# Fitting a Helical Minibinder to a Single-Stranded DNA-Binding Protein

A surface built largely from β-strands poses an awkward chemical problem for a helical binder. At the site considered here, methionine, valine and tyrosine side chains lay close to charged groups and backbone amides. A partner had to cover this mixed surface while compensating for any polar group that it cut off from water.

The target was the single-stranded DNA-binding protein of Veillonella sp., and the binder was a 65-residue minibinder. All structures were predicted, and every change in binding was computed from them rather than measured.

Target sequence: MNEVYLMGNLTKDVEIRYTKTNKMVCTYTVACSERFIAGDGTEKEVTAFVNCVSWNYDAEKVVHGKKGNRIMLNGRINTRSYEDSNNNKHYVTEVITKNVVLDTFKSNSTGDFESFGNDNKSEEVPF

Starting binder sequence: DSEELEREQRRLMYKFLRVIMKKKNAKAGISEGETEKEIKRLEKELKNMSNAEMFDVLVELSRQQ

Co-folded model of the target and the binder:
């Protein structure tokens, strides 16, 4: 069994790449915080920074992800290694997502965007 | 398409509800039977919420651990 559940915030904008076979890949990091009471009675906070990879359909769910966006996901832990140009071996631990929900549920239009608007109508931010 | 995506998103959010509640109640010594009843009640309440509202509820529940 290899299953992970993460809830937290994006540390930076989602990075988008495409493979030679036109598969979409999104990479990002989720900050996951936990609070606990230390032995002296004070509240402490620990944050884990987890690298995540989303493919194809899951990648499409996160392509517009921006720093600070709330996110929840499940997936599996993947471990791999590579050698850099100096023959140093590097180990990477990441979560390959199975399901993702990026918090982009804007309830009332996007009134927090600045527009270059020169017109009373409508187009507050071109996309 | 977008209706299918919304259903998938809600399915994941219900899985998070179960994980959060089982972990919280196990720590409090609450039985699995009572936990299941509580989860079912919450699922009914969340059914009438928007995805944004449901996301907010899950975040708050996770902070209460």

In the starting model, binder helices 1 and 3 lay against the target strands carrying Tyr5, Met72 and Val101. Around these stood the target's Tyr57, Lys61, Arg70 and Phe105. Each mutant was made from the best design so far and compared with it.

## The strand surface around target Met72

The first mutant combined F16Y and L58W. Binder Phe16, in helix 1, had rested against the target's Tyr5, Leu6, Met7, Met72 and Leu73, while binder Leu58 met the same Met72 from helix 3. The pair was predicted to be unfavorable for binding and was dropped. The mutant could not be placed reliably on the target, so its contacts were unknown. Both side chains had grown, which suggested crowding, but either could have been responsible.

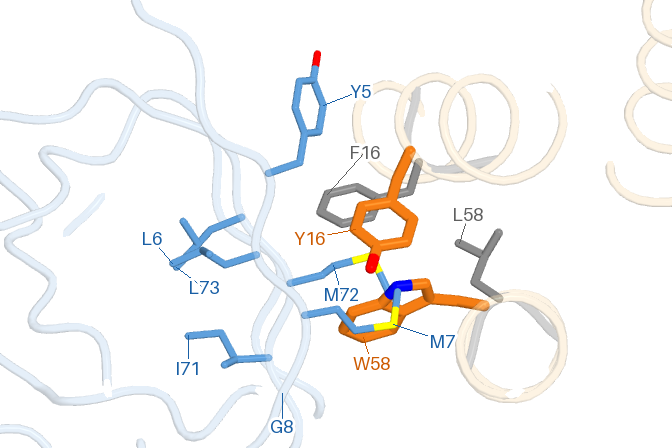
F16Y and L58W laid onto the earlier design's pose near target Tyr5, Met7 and Met72, with old side chains in gray, new ones in orange and target residues in blue. In every panel, a dashed line is a polar contact in that particular model; the text counts only contacts that most of the models share.

L58W was then made alone, replacing the leucine that touched target Met72. Predicted affinity decreased relative to the starting design, and leucine was retained. Again no dependable binding arrangement emerged. The rigid indole of tryptophan was probably too large for the space that leucine occupied.

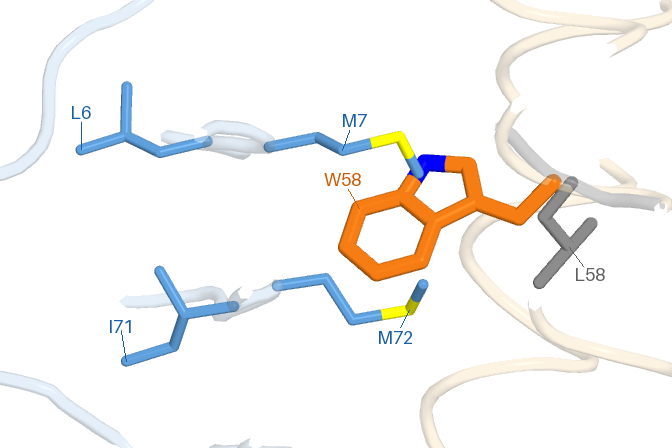
L58W laid onto the earlier design's pose, beside target Leu6, Met7, Ile71 and Met72.

F16Y alone added a hydroxyl group to the binder ring that lay among target Tyr5, Met7 and Met72. The sequence containing it bound the target more loosely in the model and was set aside. Tyrosine kept most of the packing and formed hydrogen bonds to the backbone of target Leu6 and Met7, while binder Leu12 lost contact with Met72. A buried hydroxyl must give up its bonds to water, and the new bonds may not have repaid that cost.

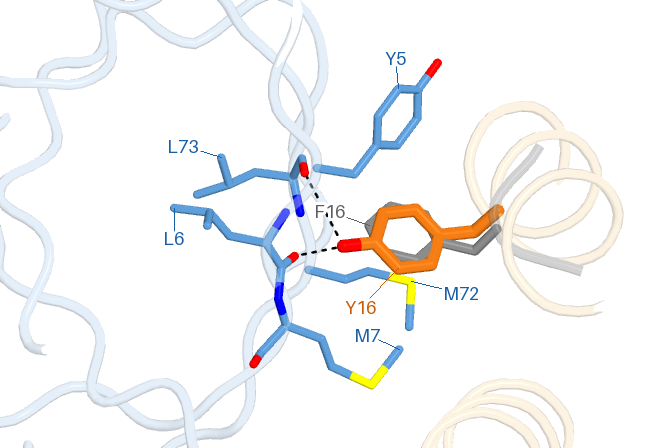
F16Y with target Tyr5, Leu6, Met7, Met72 and Leu73.

The next change was Q9E, at a helix 1 glutamine that leaned on target Val101. The binder's computed hold was neither tighter nor looser, so glutamine stayed. Glutamate made the same contact, suggesting that its similar shape mattered more than its added charge.

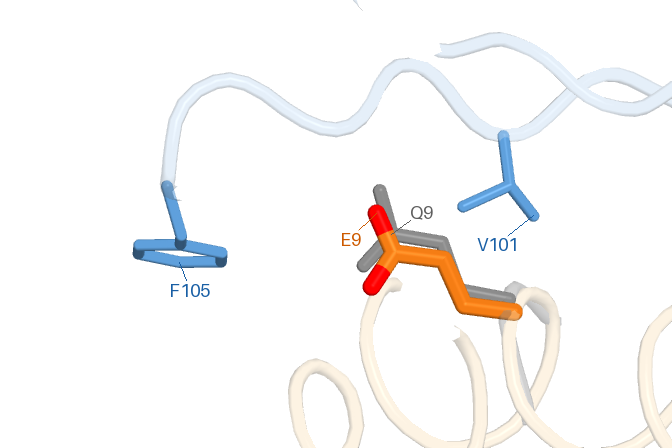
Q9E beside target Val101 and Phe105.

## Helix 3 and its neighbors across the interface

F16R and F55M replaced two aromatic residues together. Binder Phe16 had covered the patch around target Met7, and binder Phe55, in helix 3, had contacted target Arg70, Ile71, Met72, Val101 and Asp103. The mutations yielded a binder predicted to grip far less firmly, and neither was kept. No reliable pose was found. Placing a charged arginine on a nonpolar patch was a plausible cause, although its effect could not be separated from the loss of the ring at position 55.

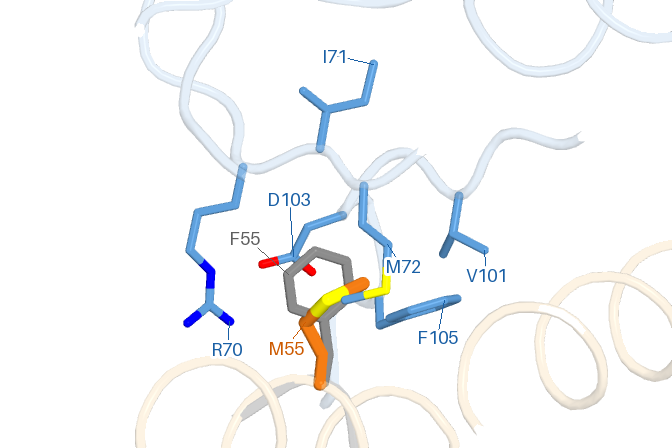
F55M in the double mutant, laid onto the earlier design's pose near target Arg70, Met72, Val101 and Asp103.

A52G removed a helix 3 methyl group that had rested on target Phe105. This mutant's modelled binding was stronger than that of the starting design, and it became the best design so far. Glycine only grazed Phe105, and binder Leu12 lost its contact with target Met72. The contacts did not explain the gain, though the smaller residue may have let its neighbors settle differently.

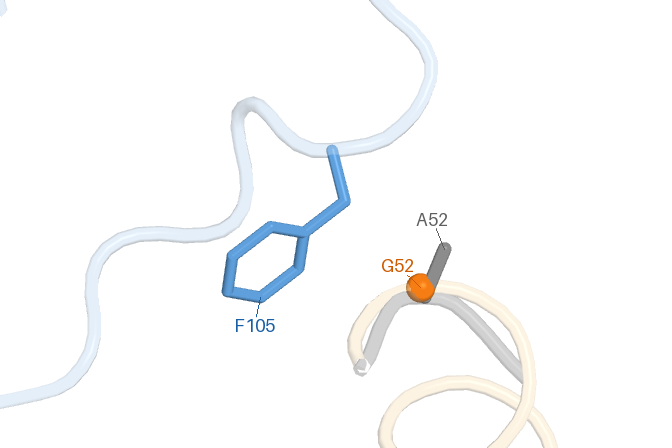
A52G next to target Phe105.

With A52G in place, F55S replaced a ring that now reached target Phe105 as well as its earlier partners. The mutation was predicted to be strongly unfavorable for binding and was rejected. Serine formed hydrogen bonds to target Arg70 and Asp103 but supplied none of the ring's packing. Helix 1 contacts also rearranged, with binder Glu8 leaving target Tyr57. The new polar bonds were apparently a poor exchange for broad nonpolar coverage.

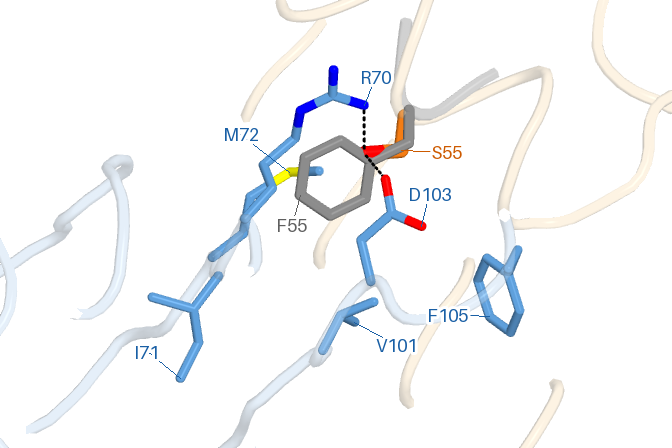
F55S among target Arg70, Ile71, Met72, Val101, Asp103 and Phe105.

Another mutation of that ring, F55N, was paired with V19I, at a helix 1 valine that touched target Tyr5. Computed affinity fell below that of the best design so far, and both were discarded. The binder shifted on the target, its Ile19 found no lasting partner, and its Asn55 merely brushed target Val101 and Leu102. Loss of the ring was a likely contributor, given the serine result, but V19I was never tested alone.

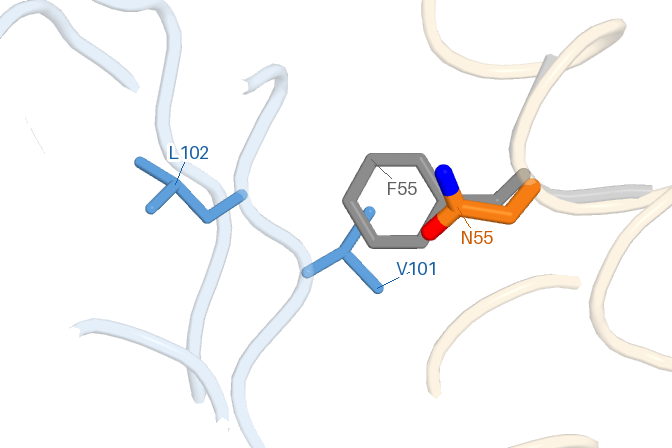
F55N near target Val101 and Leu102, with the old binder laid onto the new pose.

## Helix 1 beside target Tyr5

D1S and K15Q were introduced together. Binder Asp1, at the amino terminus, had no persistent target contact, and binder Lys15 only skimmed target Tyr5. The sequence containing both was predicted to bind more tightly and was carried forward. Ser1 remained free and Gln15 still skimmed Tyr5. Elsewhere, binder Glu8 gained a backbone hydrogen bond to target Asn99, binder Leu12 regained target Met72, and binder Phe55 lost target Phe105. The benefit seemed indirect and could not be assigned to either mutation.

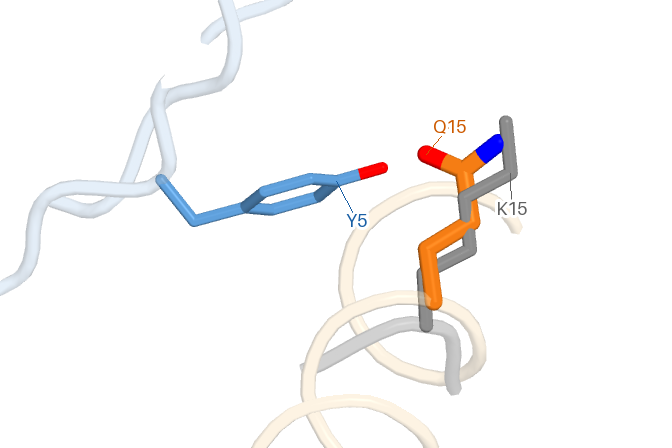
K15Q beside target Tyr5.

The next change, F16K, put a lysine in place of the ring covering target Tyr5, Met7 and Met72. The predicted hold became far looser, and the mutant was abandoned. It had no trustworthy pose from which to read contacts. As with arginine, the cost of burying a positive charge offered a likely explanation.

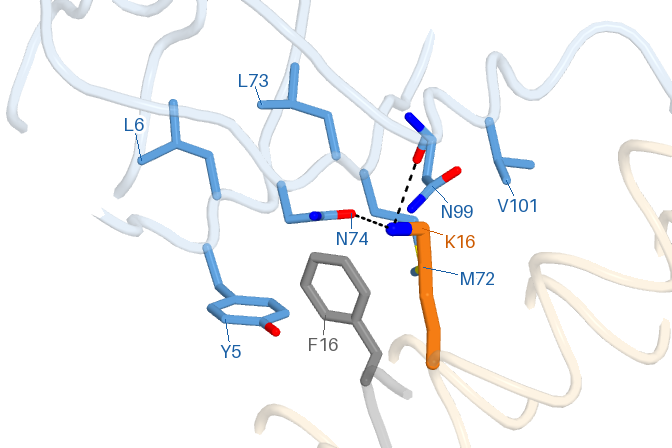
F16K with target residues including Tyr5, Leu6, Met72 and Leu73.

F16M exchanged the same ring, on the same patch, for a flexible thioether chain. It yielded a binder expected to grip more firmly than the best design so far, and it was adopted. Methionine lay against target Tyr5, Met7 and Met72 but no longer reached Leu6 or Leu73. Unlike tyrosine, lysine or arginine, it brought no strongly polar group, and it may have followed the surface with less strain than phenylalanine.

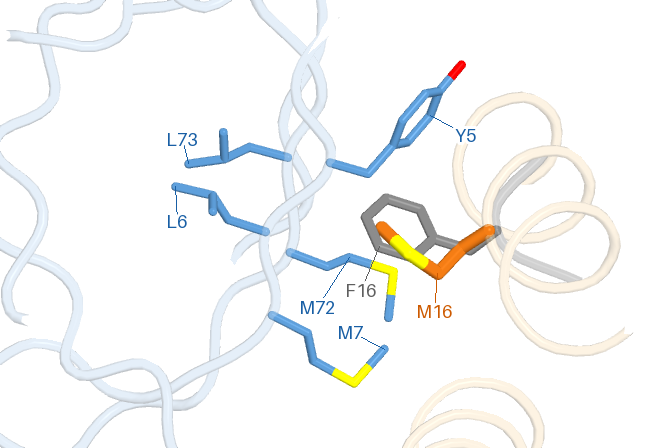
F16M with target Tyr5, Leu6, Met7, Met72 and Leu73.

Q15D placed an acid where binder Gln15 lightly touched target Tyr5. This mutant's predicted binding was on par with that of the best design so far, which kept its glutamine. Aspartate touched Tyr5 just as lightly, so the position was probably exposed enough for a charge to remain hydrated.

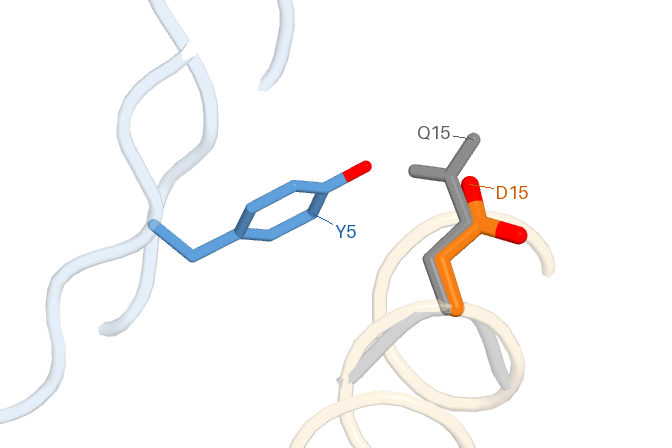
Q15D near target Tyr5, with the old binder laid onto the new pose.

## The charged rim

E8G removed a helix 1 glutamate that lay against target Tyr57, formed a salt bridge with target Lys61 and made a backbone hydrogen bond to target Asn99. The mutation was computed to be highly unfavorable for binding and was not kept. Only a faint contact with Asn99 survived, and binder Met13 moved from target Met72 to Val101. The lost interactions probably accounted for much of the effect, although glycine could also have destabilized the helix.

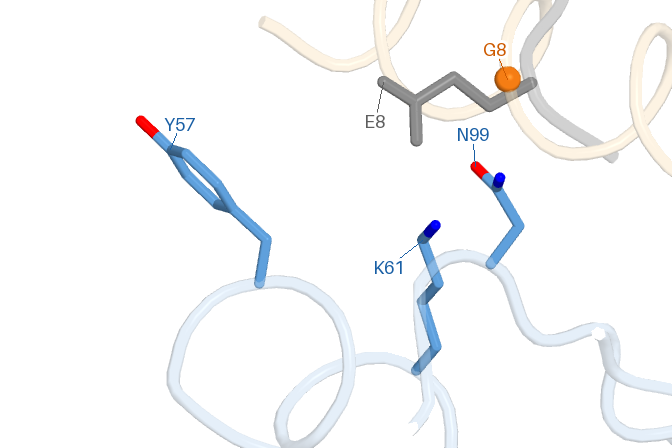
E8G with target Tyr57, Lys61 and Asn99.

R63K altered a helix 3 arginine that sat close to the like charge of target Arg35. Predicted affinity was maintained, and the best design so far was left unchanged. Lysine made no lasting contact with the target. Any repulsion from the original arginine had presumably been weak, as is common between charges surrounded by water.

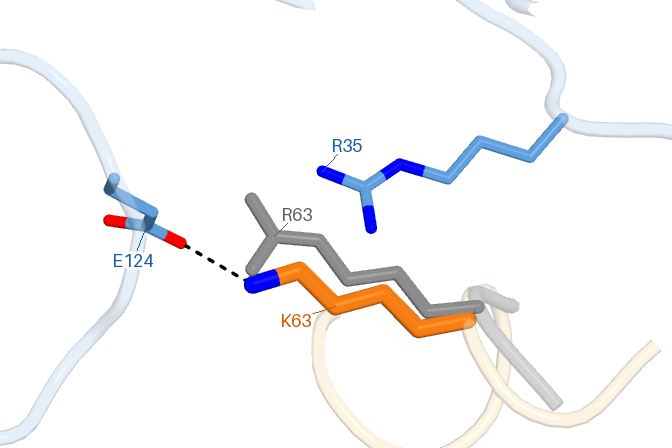
R63K with target Arg35 and Glu124.

## The region of target Val101 and the binder's flanks

Q9Y and L12F placed aromatic rings on successive turns of helix 1. Binder Gln9 had touched target Val101, and binder Leu12 had contacted target Met72, Leu73, Asn99, Val100 and Val101. The sequence containing both bound more tightly in the model and became the best design so far. Tyr9 spanned target Lys61, Val101 and Phe105, while Phe12 lay on target Met72, Leu73, Asn74 and Asn99. Hydrogen bonds also appeared from binder Glu8 to target Tyr57 and from binder Gln15 to target Tyr5. Tyrosine's wider reach was a plausible source of the gain, but this mutant alone could not establish that.

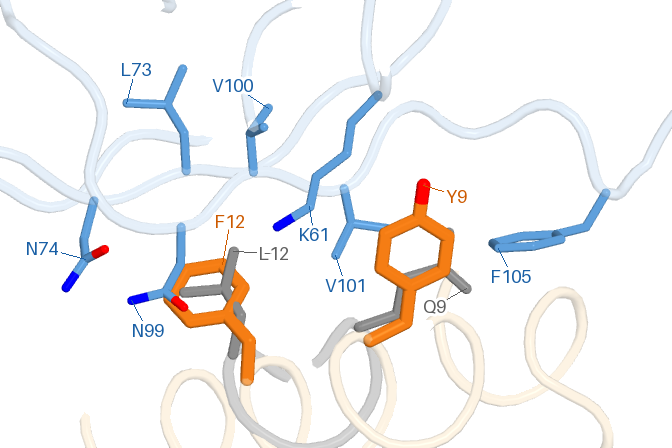
Q9Y and L12F among target Lys61, Leu73, Asn74, Asn99, Val101 and Phe105.

The next change paired N51W with L58N in helix 3, where Asn51 had rested on target Phe105 and Leu58 on target Met72. The modelled hold was far looser, and the pair was discarded. The binder took up a different pose, in which its Trp51 had no stable partner and its Asn58 met target Tyr5 through packing and a backbone hydrogen bond. Added bulk at position 51, added polarity at position 58, or both could have disrupted the original fit.

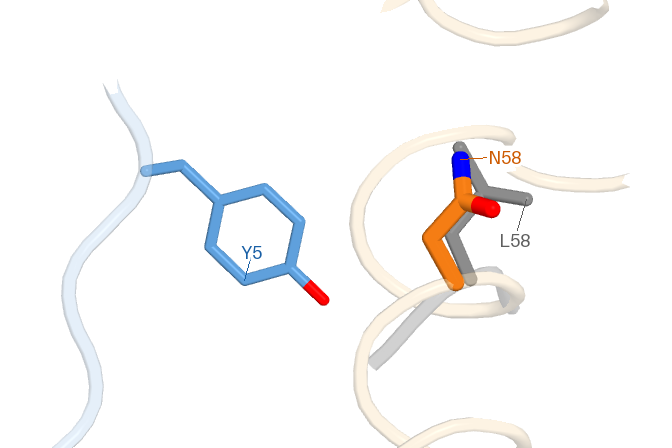
L58N beside target Tyr5, with the old binder laid onto the new pose.

E4R reversed the charge of a helix 1 residue that had no regular contact with the target. It yielded a binder predicted to grip less firmly, so glutamate remained. Arginine made only glancing contacts with target Tyr57, Glu124 and Val125. Among other rearrangements, binder Leu5 and Tyr9 lost target Lys61, and binder Met16 lost target Met72. The extra positive charge may have disfavored the approach of this end of the helix to Lys61.

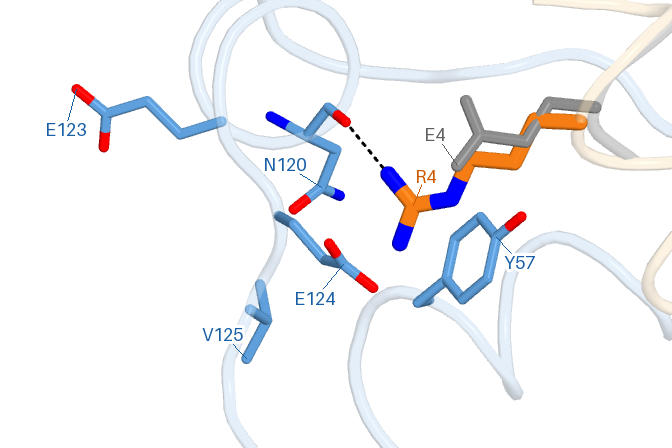
E4R near target Tyr57, Glu124 and Val125, with the old binder laid onto the new pose.

Q65W enlarged the binder's carboxy-terminal residue, which had just reached target Arg35 and Glu43. This mutant's computed binding was far weaker than that of the best design so far, and it was rejected. Tryptophan only brushed Arg35, while binder Phe12 and Met13 gained contacts with target Val101 and Met72, respectively. These small differences did not explain so large a loss.

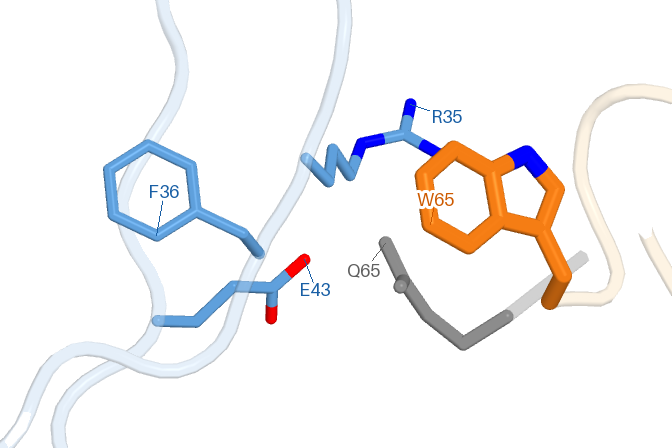
Q65W with target Arg35, Phe36 and Glu43.

F12L restored leucine where binder Phe12 had contacted target Met72, Leu73, Asn74 and Asn99, leaving binder Tyr9 in place. The mutation was predicted to be neutral for binding, and phenylalanine was retained. Leucine kept those partners and added target Val100 and Val101, although the binder's hydrogen bonds to target Tyr57 and Tyr5 disappeared. Because either residue served at position 12, the earlier gain from the pair most likely came from Q9Y.

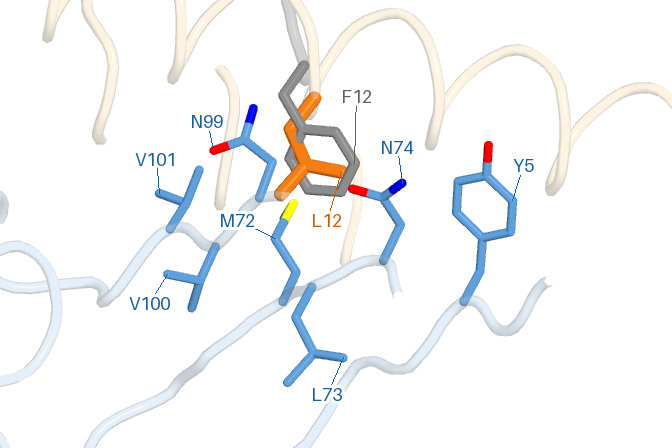
F12L with target Tyr5, Met72, Leu73, Asn74, Asn99, Val100 and Val101.

## The interface as a whole

The best design overall carried D1S, Q9Y, L12F, K15Q, F16M and A52G. It was predicted to bind far better than the starting design, and its interface was modelled with confidence.

Final binder sequence: SSEELEREYRRFMYQMLRVIMKKKNAKAGISEGETEKEIKRLEKELKNMSNGEMFDVLVELSRQQ

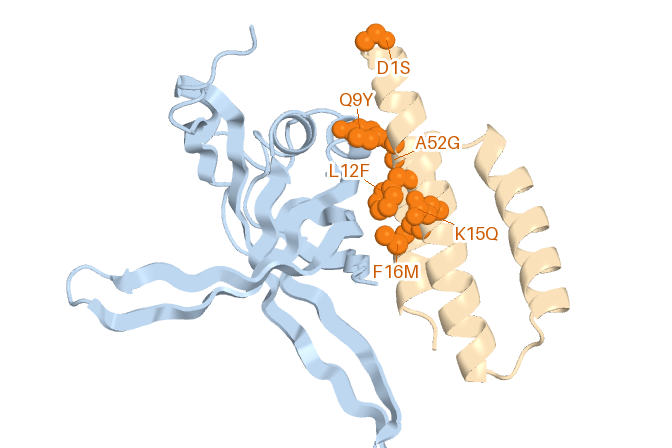
The final complex, with the target in pale blue, the binder in pale orange and side chains that differ from the start as orange spheres.

The predictions favored a nonpolar center supplied by binder positions 12, 16, 55 and 58, gathered around target Met72. Position 16 did best with methionine, position 12 accepted leucine or phenylalanine, and no tested mutant improved on phenylalanine at 55 or leucine at 58. At the edge of this center, the models preferred tyrosine at binder position 9, reaching across target Val101 to Phe105, and glutamate at position 8, paired with target Tyr57 and Lys61. Glycine was preferred to alanine at binder position 52, while positions 15 and 63 tolerated the polar exchanges tried there.

The predictions disfavored a hydroxyl or positive charge at binder position 16, small polar residues at 55, glycine at 8, arginine at 4, and tryptophan at 58 or 65. New hydrogen bonds in the center did not rescue the mutants that formed them. Predicted binding was best served by well-fitted nonpolar side chains over the target's strands, with complementary charges kept at the rim.